The surface this binder covers is a mostly helical patch on a MerR family transcriptional regulator, where a phenylalanine, a tyrosine and small nonpolar side chains lie among lysines and arginines. The binder is a helical miniprotein of 69 residues.

Target sequence: MQTLSIGELAERSGVASQAIRFYEKEKLMPPPRRTDANYRRYPLEAVDRLQFIVHAKQWGFTLQEIRELLMLQDANGDRAQAKRIAGEKLHKVREQIKHLTRIEAVLSKTLSECAGEGPMQEGCPIVEAIAEQTE

Starting binder sequence: SVLNAMRAQFRQLIKENATEEGEEEDDEELYQDFSDFLNKAEAGQIPAIKDPEGMTFEEMLDHFLEYLQ

Modelled complex:
């Protein structure tokens, strides 16, 4: 069975070695095998697991949510729990989209109203719009 | 302090998950990284962290992971 050192795993996954060690302590990664010289050895499947963790972090899942998803997959658990976790994330993403949409509208209007020249001391619609943001 | 309590929690987390004697040097390095990270957060050097003392340990761990990247 082909195995990787922590350096090879870091290179293939794009995850820094210290982050890999942290994931082990947080039980997101199973403990690796050790050689007689006590060096860590990882299965090839560890690359895919680390990439999953990285992608989930990019999607905005918290460490605890990622741990729950990995535990469900490891235990061949019920998809209903994974659906609940993803549903909660979808709600948060939709709220972010609403917020970004409002910012886009304010910027679009502000840019259409700005003269595009003149001293900042006379007032700047862009700065004023940012200052008036209440959400 | 809250941040010193977090250092203690992290030390305990490492200790509880230590499985082999050869991990002691690696575990100490990871602890030092966490402690250095908290020092930077306290000094206002981590832009994503506005109020480190108002955060939970789990929230701080999420930020520490980003710091390690």

Every complex here is a computed model, and every binding outcome is predicted from such models rather than measured. Mutations are always in the binder, and each mutant is compared with the parent, the best design up to that point. The starting design has no reliable placement on the target, so its contacts are unknown.

## Mutant 1

Q: What does L13Y do in helix 1, where the leucine has no known partner?

A: It ranks worse. The mutant cannot be placed reliably either, so no contact explains the cost of the larger ring.

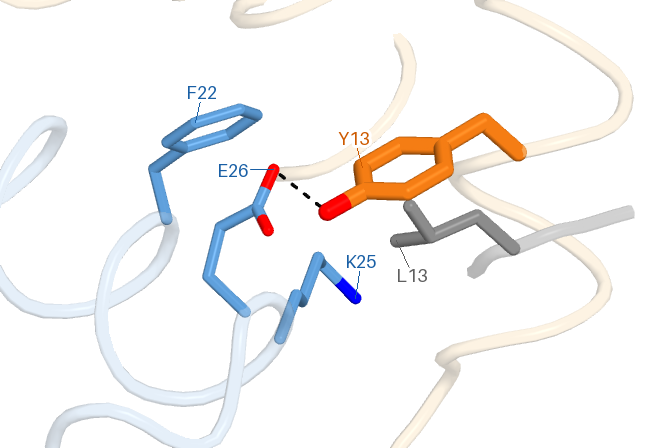
L13Y is shown with target F22, K25 and E26, the old side chain in gray, the new one in orange and target residues in blue. Here and below, any dashes link polar atoms that lie close in one sampled model; the description keeps to bonds found in a majority of the models.

## Mutant 2

Q: L68K puts a positive charge in place of a helix 3 leucine. How does it fare?

A: Predicted binding is weaker, and the pose stays uncertain. Lysine may be a poor substitute for a nonpolar group near a surface already rich in positive charge.

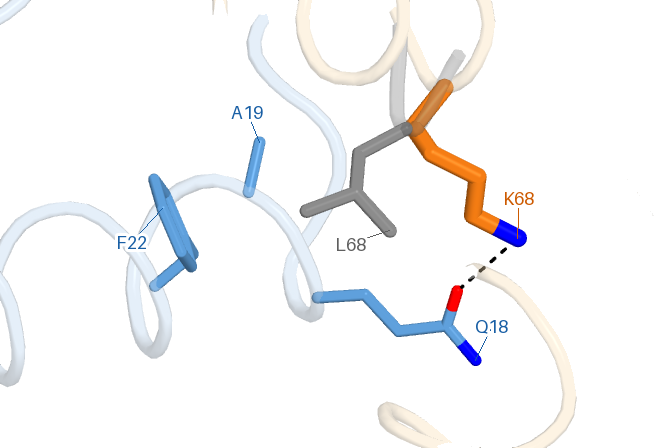
L68K is shown with target Q18, A19 and F22.

## Mutant 3

Q: What follows when E29Y trades a helix 2 acid for an aromatic ring?

A: The mutant ranks worse. No contacts can be assigned, though losing negative charge could reduce attraction to the basic patch.

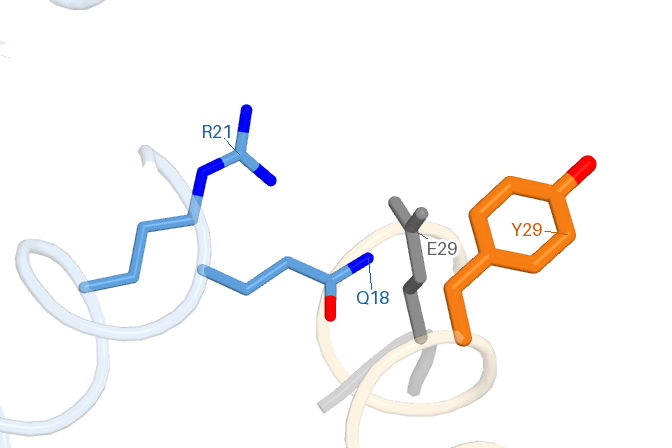
E29Y appears beside target Q18 and R21.

## Mutant 4

Q: F64V shrinks a nonpolar side chain in helix 3. What is the effect?

A: It weakens predicted binding, with the placement still unresolved. Valine offers less packing surface and suits helices less well, and either could matter.

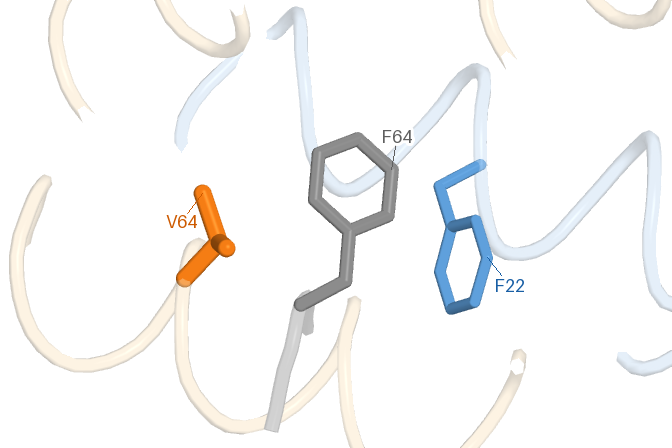
F64V is drawn with target F22.

## Mutant 5

Q: How does A18L, which adds bulk to the loop after helix 1, compare with the parent?

A: It ranks worse. Without a dependable model of the interface, the cause is unclear.

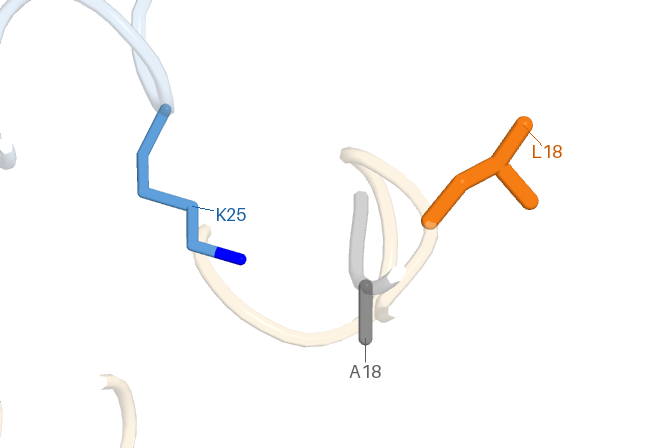
A18L appears with target K25.

## Mutant 6

Q: E23W replaces a helix 2 glutamate with a large aromatic group. What happens?

A: The ranking is about the same, and the pose remains doubtful. The mutation is not kept.

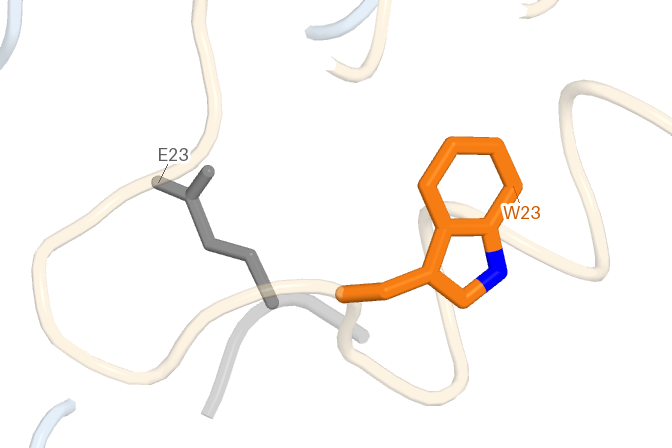
E23W is shown with the old binder overlaid on the new pose and no target residue near enough to draw.

## Mutant 7

Q: What comes of L30N, which makes a nonpolar position in helix 2 polar?

A: Weaker binding is predicted. Contacts are undetermined, but asparagine may cost both hydrophobic packing and helix stability.

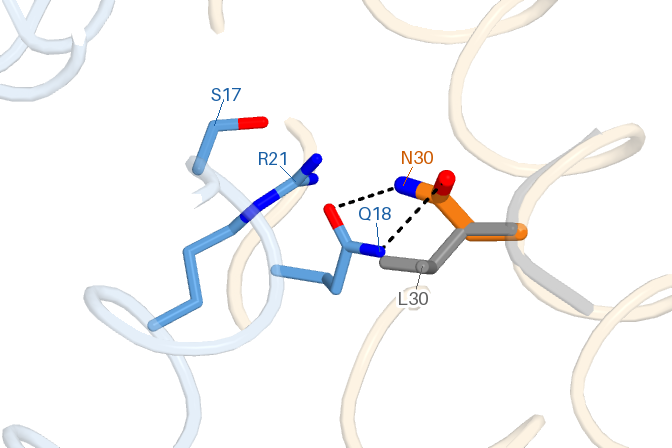
L30N is shown with target S17, Q18 and R21, the old binder overlaid on the new pose.

## Mutant 8

Q: Q69F puts an aromatic ring on the binder's C-terminal residue. Where does it rank?

A: Worse than the parent. There is no trustworthy pose to show why.

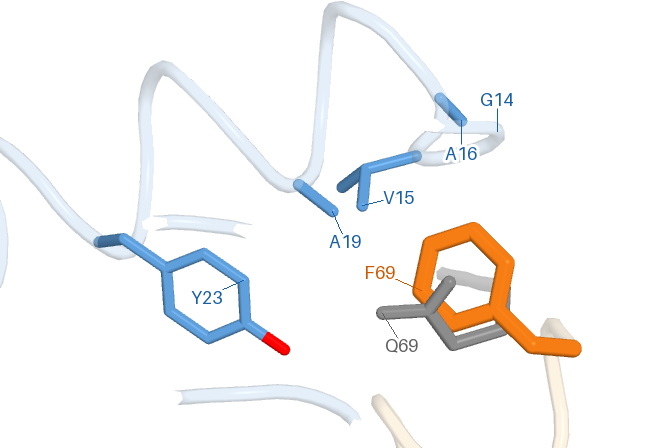
Q69F is drawn with target V15, A16, A19 and Y23.

## Mutant 9

Q: And Q69Y, whose ring carries a hydroxyl?

A: Predicted binding is again weaker, with no settled pose. Taken with Q69F, this suggests that glutamine suits the terminus better than a bulky ring.

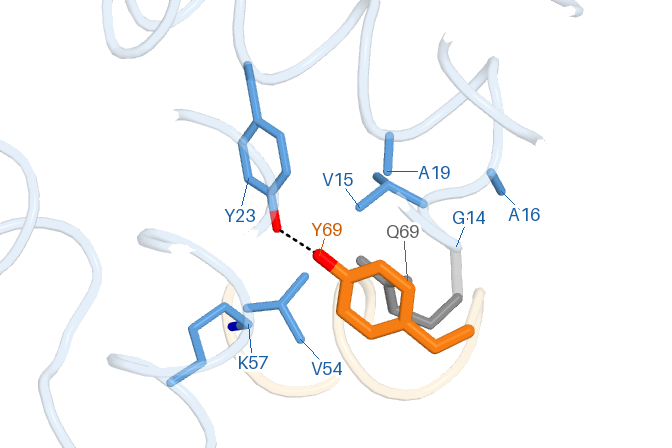
Q69Y is drawn with target residues including A16, Y23, V54 and K57.

## Mutant 10

Q: E29H replaces the helix 2 glutamate with a mostly neutral ring. What results?

A: It ranks worse, and its contacts are unknown. Both substitutions here remove a negative charge, a plausible shared cause.

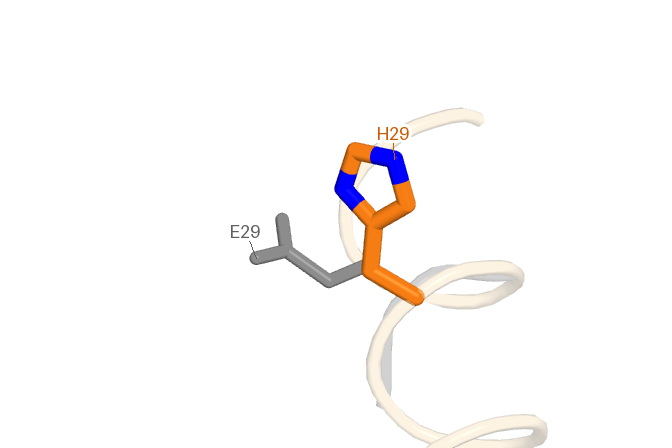
E29H is shown with the old binder superimposed on the new pose and no target residue within drawing range.

## Mutant 11

Q: What does E23Q do by keeping glutamate's shape without its charge?

A: Predicted binding weakens, and the placement is still unclear. Charge loss alone cannot explain this, since E23W also removes the charge and ranks level with the parent.

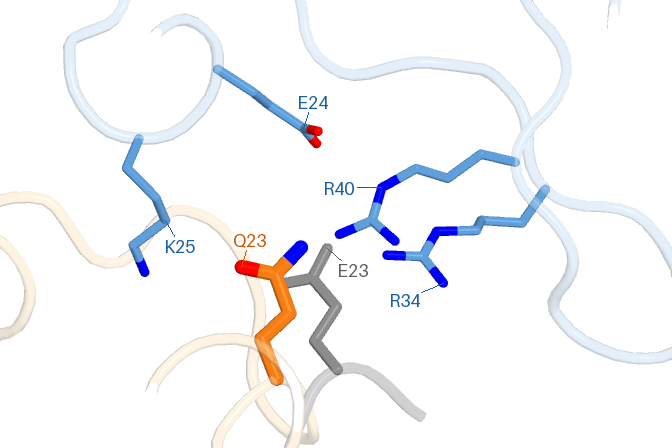
E23Q appears with target E24, K25, R34 and R40.

## Mutant 12

Q: D27Q swaps a short helix 2 acid for a longer amide. How does it compare?

A: This mutant ranks worse. The lost charge may matter, but no reliable contacts confirm that. The starting design is still the parent.

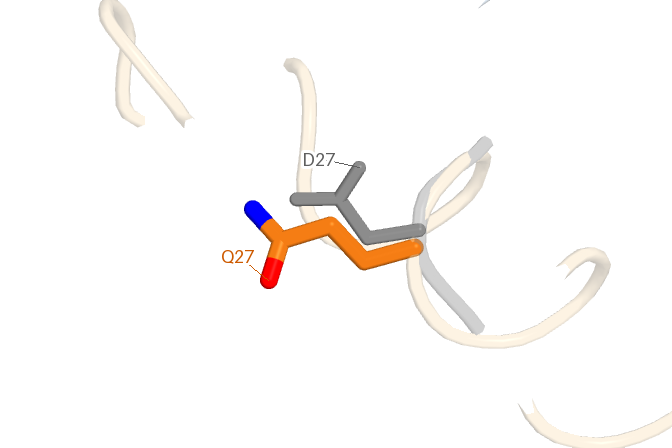
D27Q is shown with the old binder overlaid on the new pose and no target residue close enough to include.

## Mutant 13

Q: D26E lengthens a helix 2 acid, of unknown contacts, by one methylene group. What changes?

A: It ranks better and becomes the parent. The binder now has a well-defined pose, in which its E26 forms a salt bridge with target R40. The extra reach probably helps the carboxylate meet the arginine.

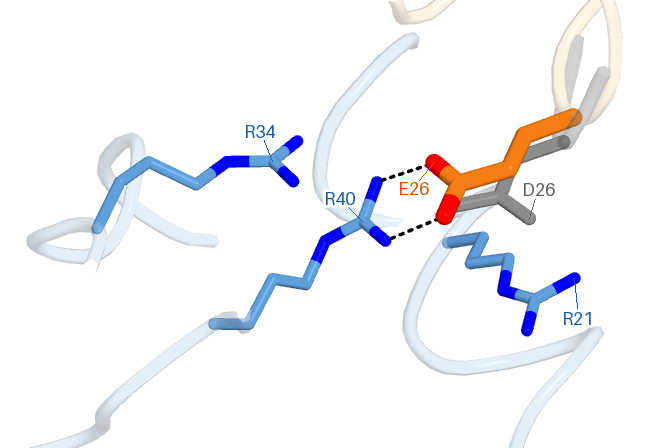
D26E is shown with target R21, R34 and R40.

## Mutant 14

Q: Binder E66 in helix 3 only grazes target K57. What does shortening it with E66D do?

A: Predicted binding is stronger, and E66D is carried forward with D26E. D66 makes a salt bridge with target K57, so the shorter acid seems to position its charge better. Elsewhere, binder Q69 gains a hydrogen bond to the backbone of target A16, while binder E20 loses its packing against target R34.

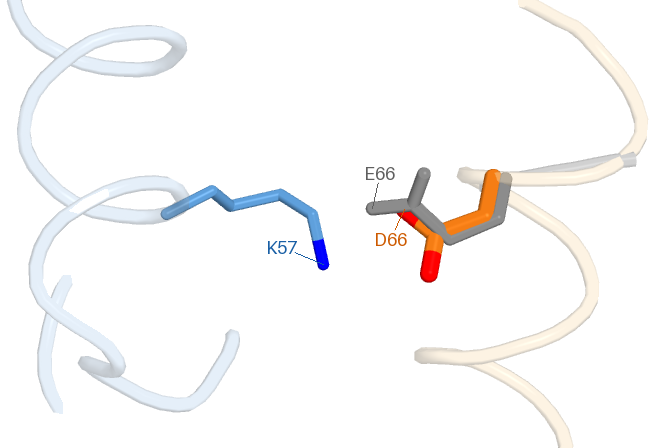
E66D appears beside target K57.

## Mutant 15

Q: Binder L30 rests against target F22. How does the larger side chain of L30F fare?

A: It ranks far worse, and the binder can no longer be placed with confidence. The ring may crowd the interface. Together with L30N, this suggests a need for a nonpolar group of about leucine's size.

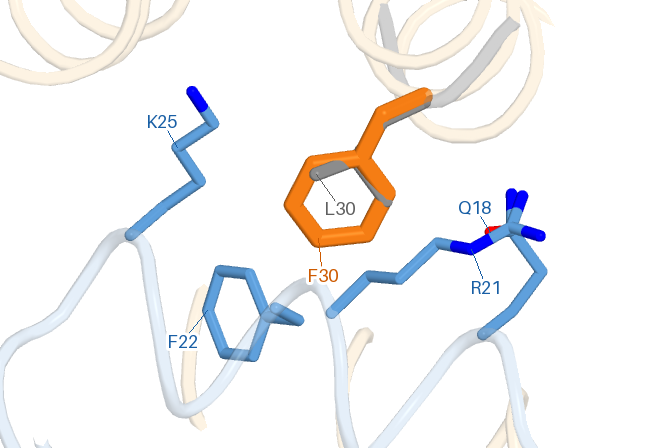
L30F is shown with target Q18, R21, F22 and K25, the mutant overlaid on the parent's pose.

## Mutant 16

Q: In the current parent, L13 lies against target K25. What does L13Y do in this setting?

A: Predicted binding is weaker, as it is for the same mutation in the starting design. Y13 instead contacts target E26 and hydrogen bonds to it, while binder Q69 moves its hydrogen bond from the target's A16 backbone to target Y23. The new contacts may not repay the loss of leucine's fit along the lysine.

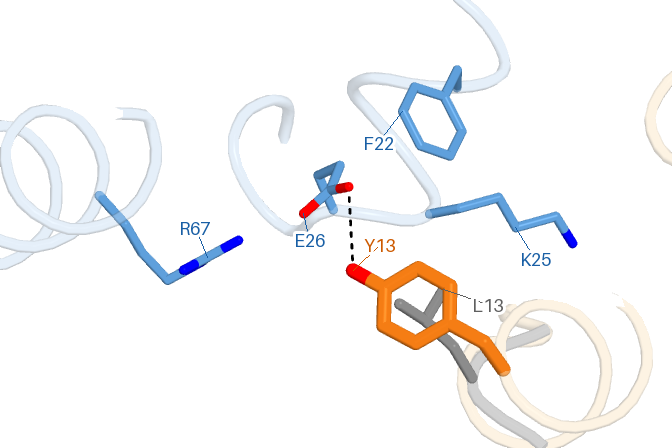
L13Y is drawn with target F22, K25, E26 and R67.

## Mutant 17

Q: Binder F64 meets the ring of target F22. What happens with the small, polar side chain of F64T?

A: Predicted binding is far weaker, and the pose becomes unreliable. Threonine, like valine earlier, is short and branched near the backbone, and probably cannot replace the aromatic packing.

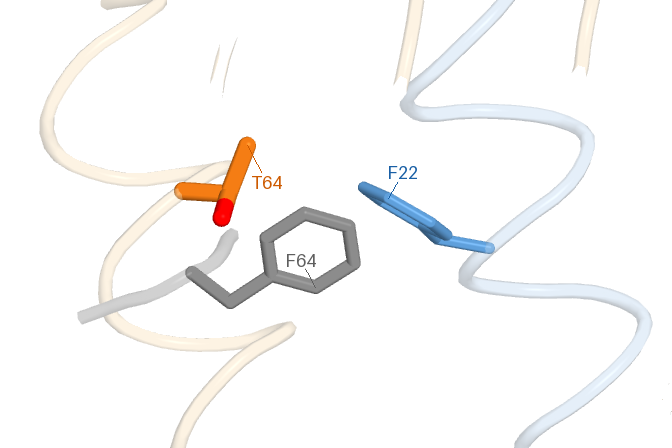
F64T appears with target F22.

## Mutant 18

Q: Binder L65 in helix 3 sits against target F22, Y23, K57 and L63. What follows when L65A trims it to a methyl group?

A: The mutant ranks far better and becomes the parent. A65 touches the same target residues. Binder D62 gains packing against target T62, while binder Q69 loses its hydrogen bond to the target's A16 backbone. Leucine is probably too large for this spot, and alanine may let the helix settle closer.

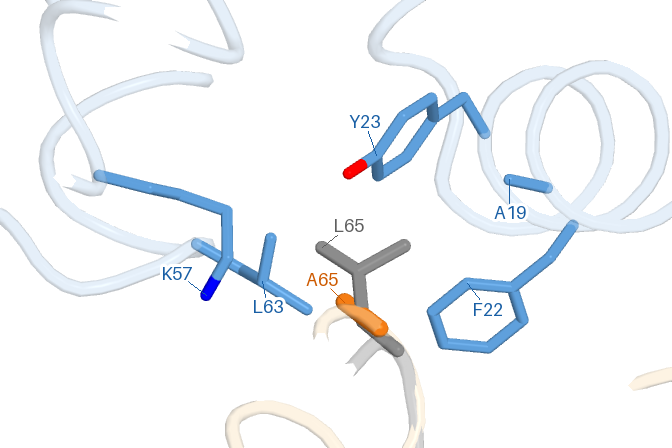
L65A is shown among target A19, F22, Y23, K57 and L63.

## Mutant 19

Q: In this parent, loop residue E20 leans on target R34. What is the effect of E20S?

A: Predicted binding is essentially unchanged, so the parent stays. S20 only brushes target R34 and N38, while the backbone of binder E21 gains a hydrogen bond to target N38. The gain and loss may offset each other.

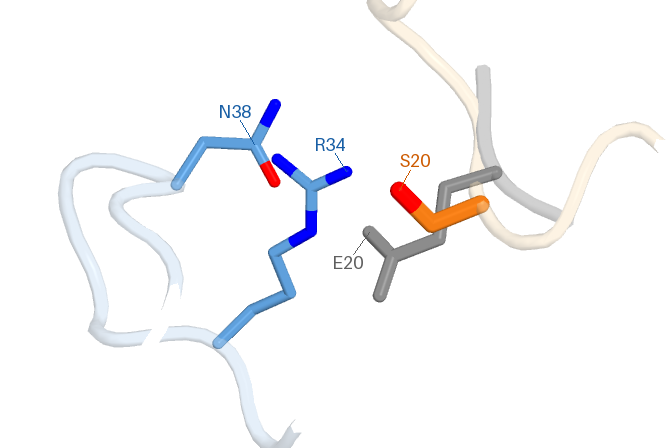
E20S is drawn with target R34 and N38.

## The resulting design

The best design is D26E/L65A/E66D, which ranks far better than the start and has a confidently modeled interface.

Its sequence: SVLNAMRAQFRQLIKENATEEGEEEEDEELYQDFSDFLNKAEAGQIPAIKDPEGMTFEEMLDHFADYLQ

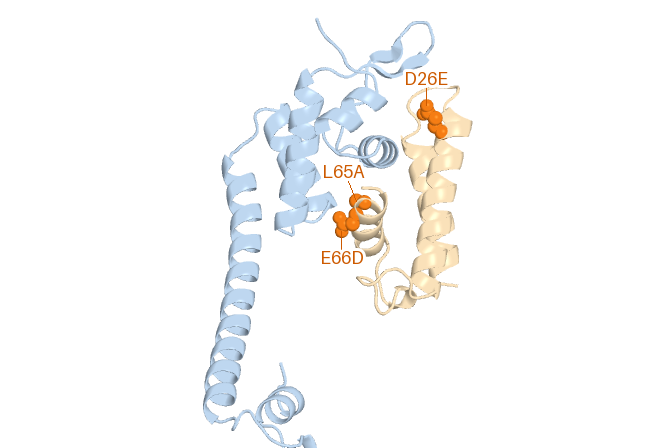
The whole final complex is shown with the target in pale blue, the binder in pale orange and the side chains that differ from the start as orange spheres.

## What this target wants

The predictions favor a closely fitted nonpolar cluster around target F22, built from binder F10, L30, L61, F64, A65 and L68. Size matters within it: an aromatic ring is preferred at 64, leucine at 30 and 68, and a small alanine at 65. Nearby, binder L13 and N17 lie against target K25.

Around that core, the models favor acids that meet the target's basic residues. Binder E23 pairs with target K25 and R34, binder E26 with R40, binder D27 with K25, binder E29 with R21 and binder D66 with K57. The preferred length depends on the site, with glutamate at 26 and aspartate at 66. Binder N17, D33 and D62 add hydrogen bonds, though no mutant tests them.

The predictions argue most strongly against an aromatic ring at binder position 30 or a small side chain at 64, and they also disfavor tyrosine at 13. With less structural support, because the poses are uncertain, they discourage asparagine at 30, lysine at 68, leucine at 18, glutamine at 23, aromatic rings at 69 and removal of the acids at 27 and 29.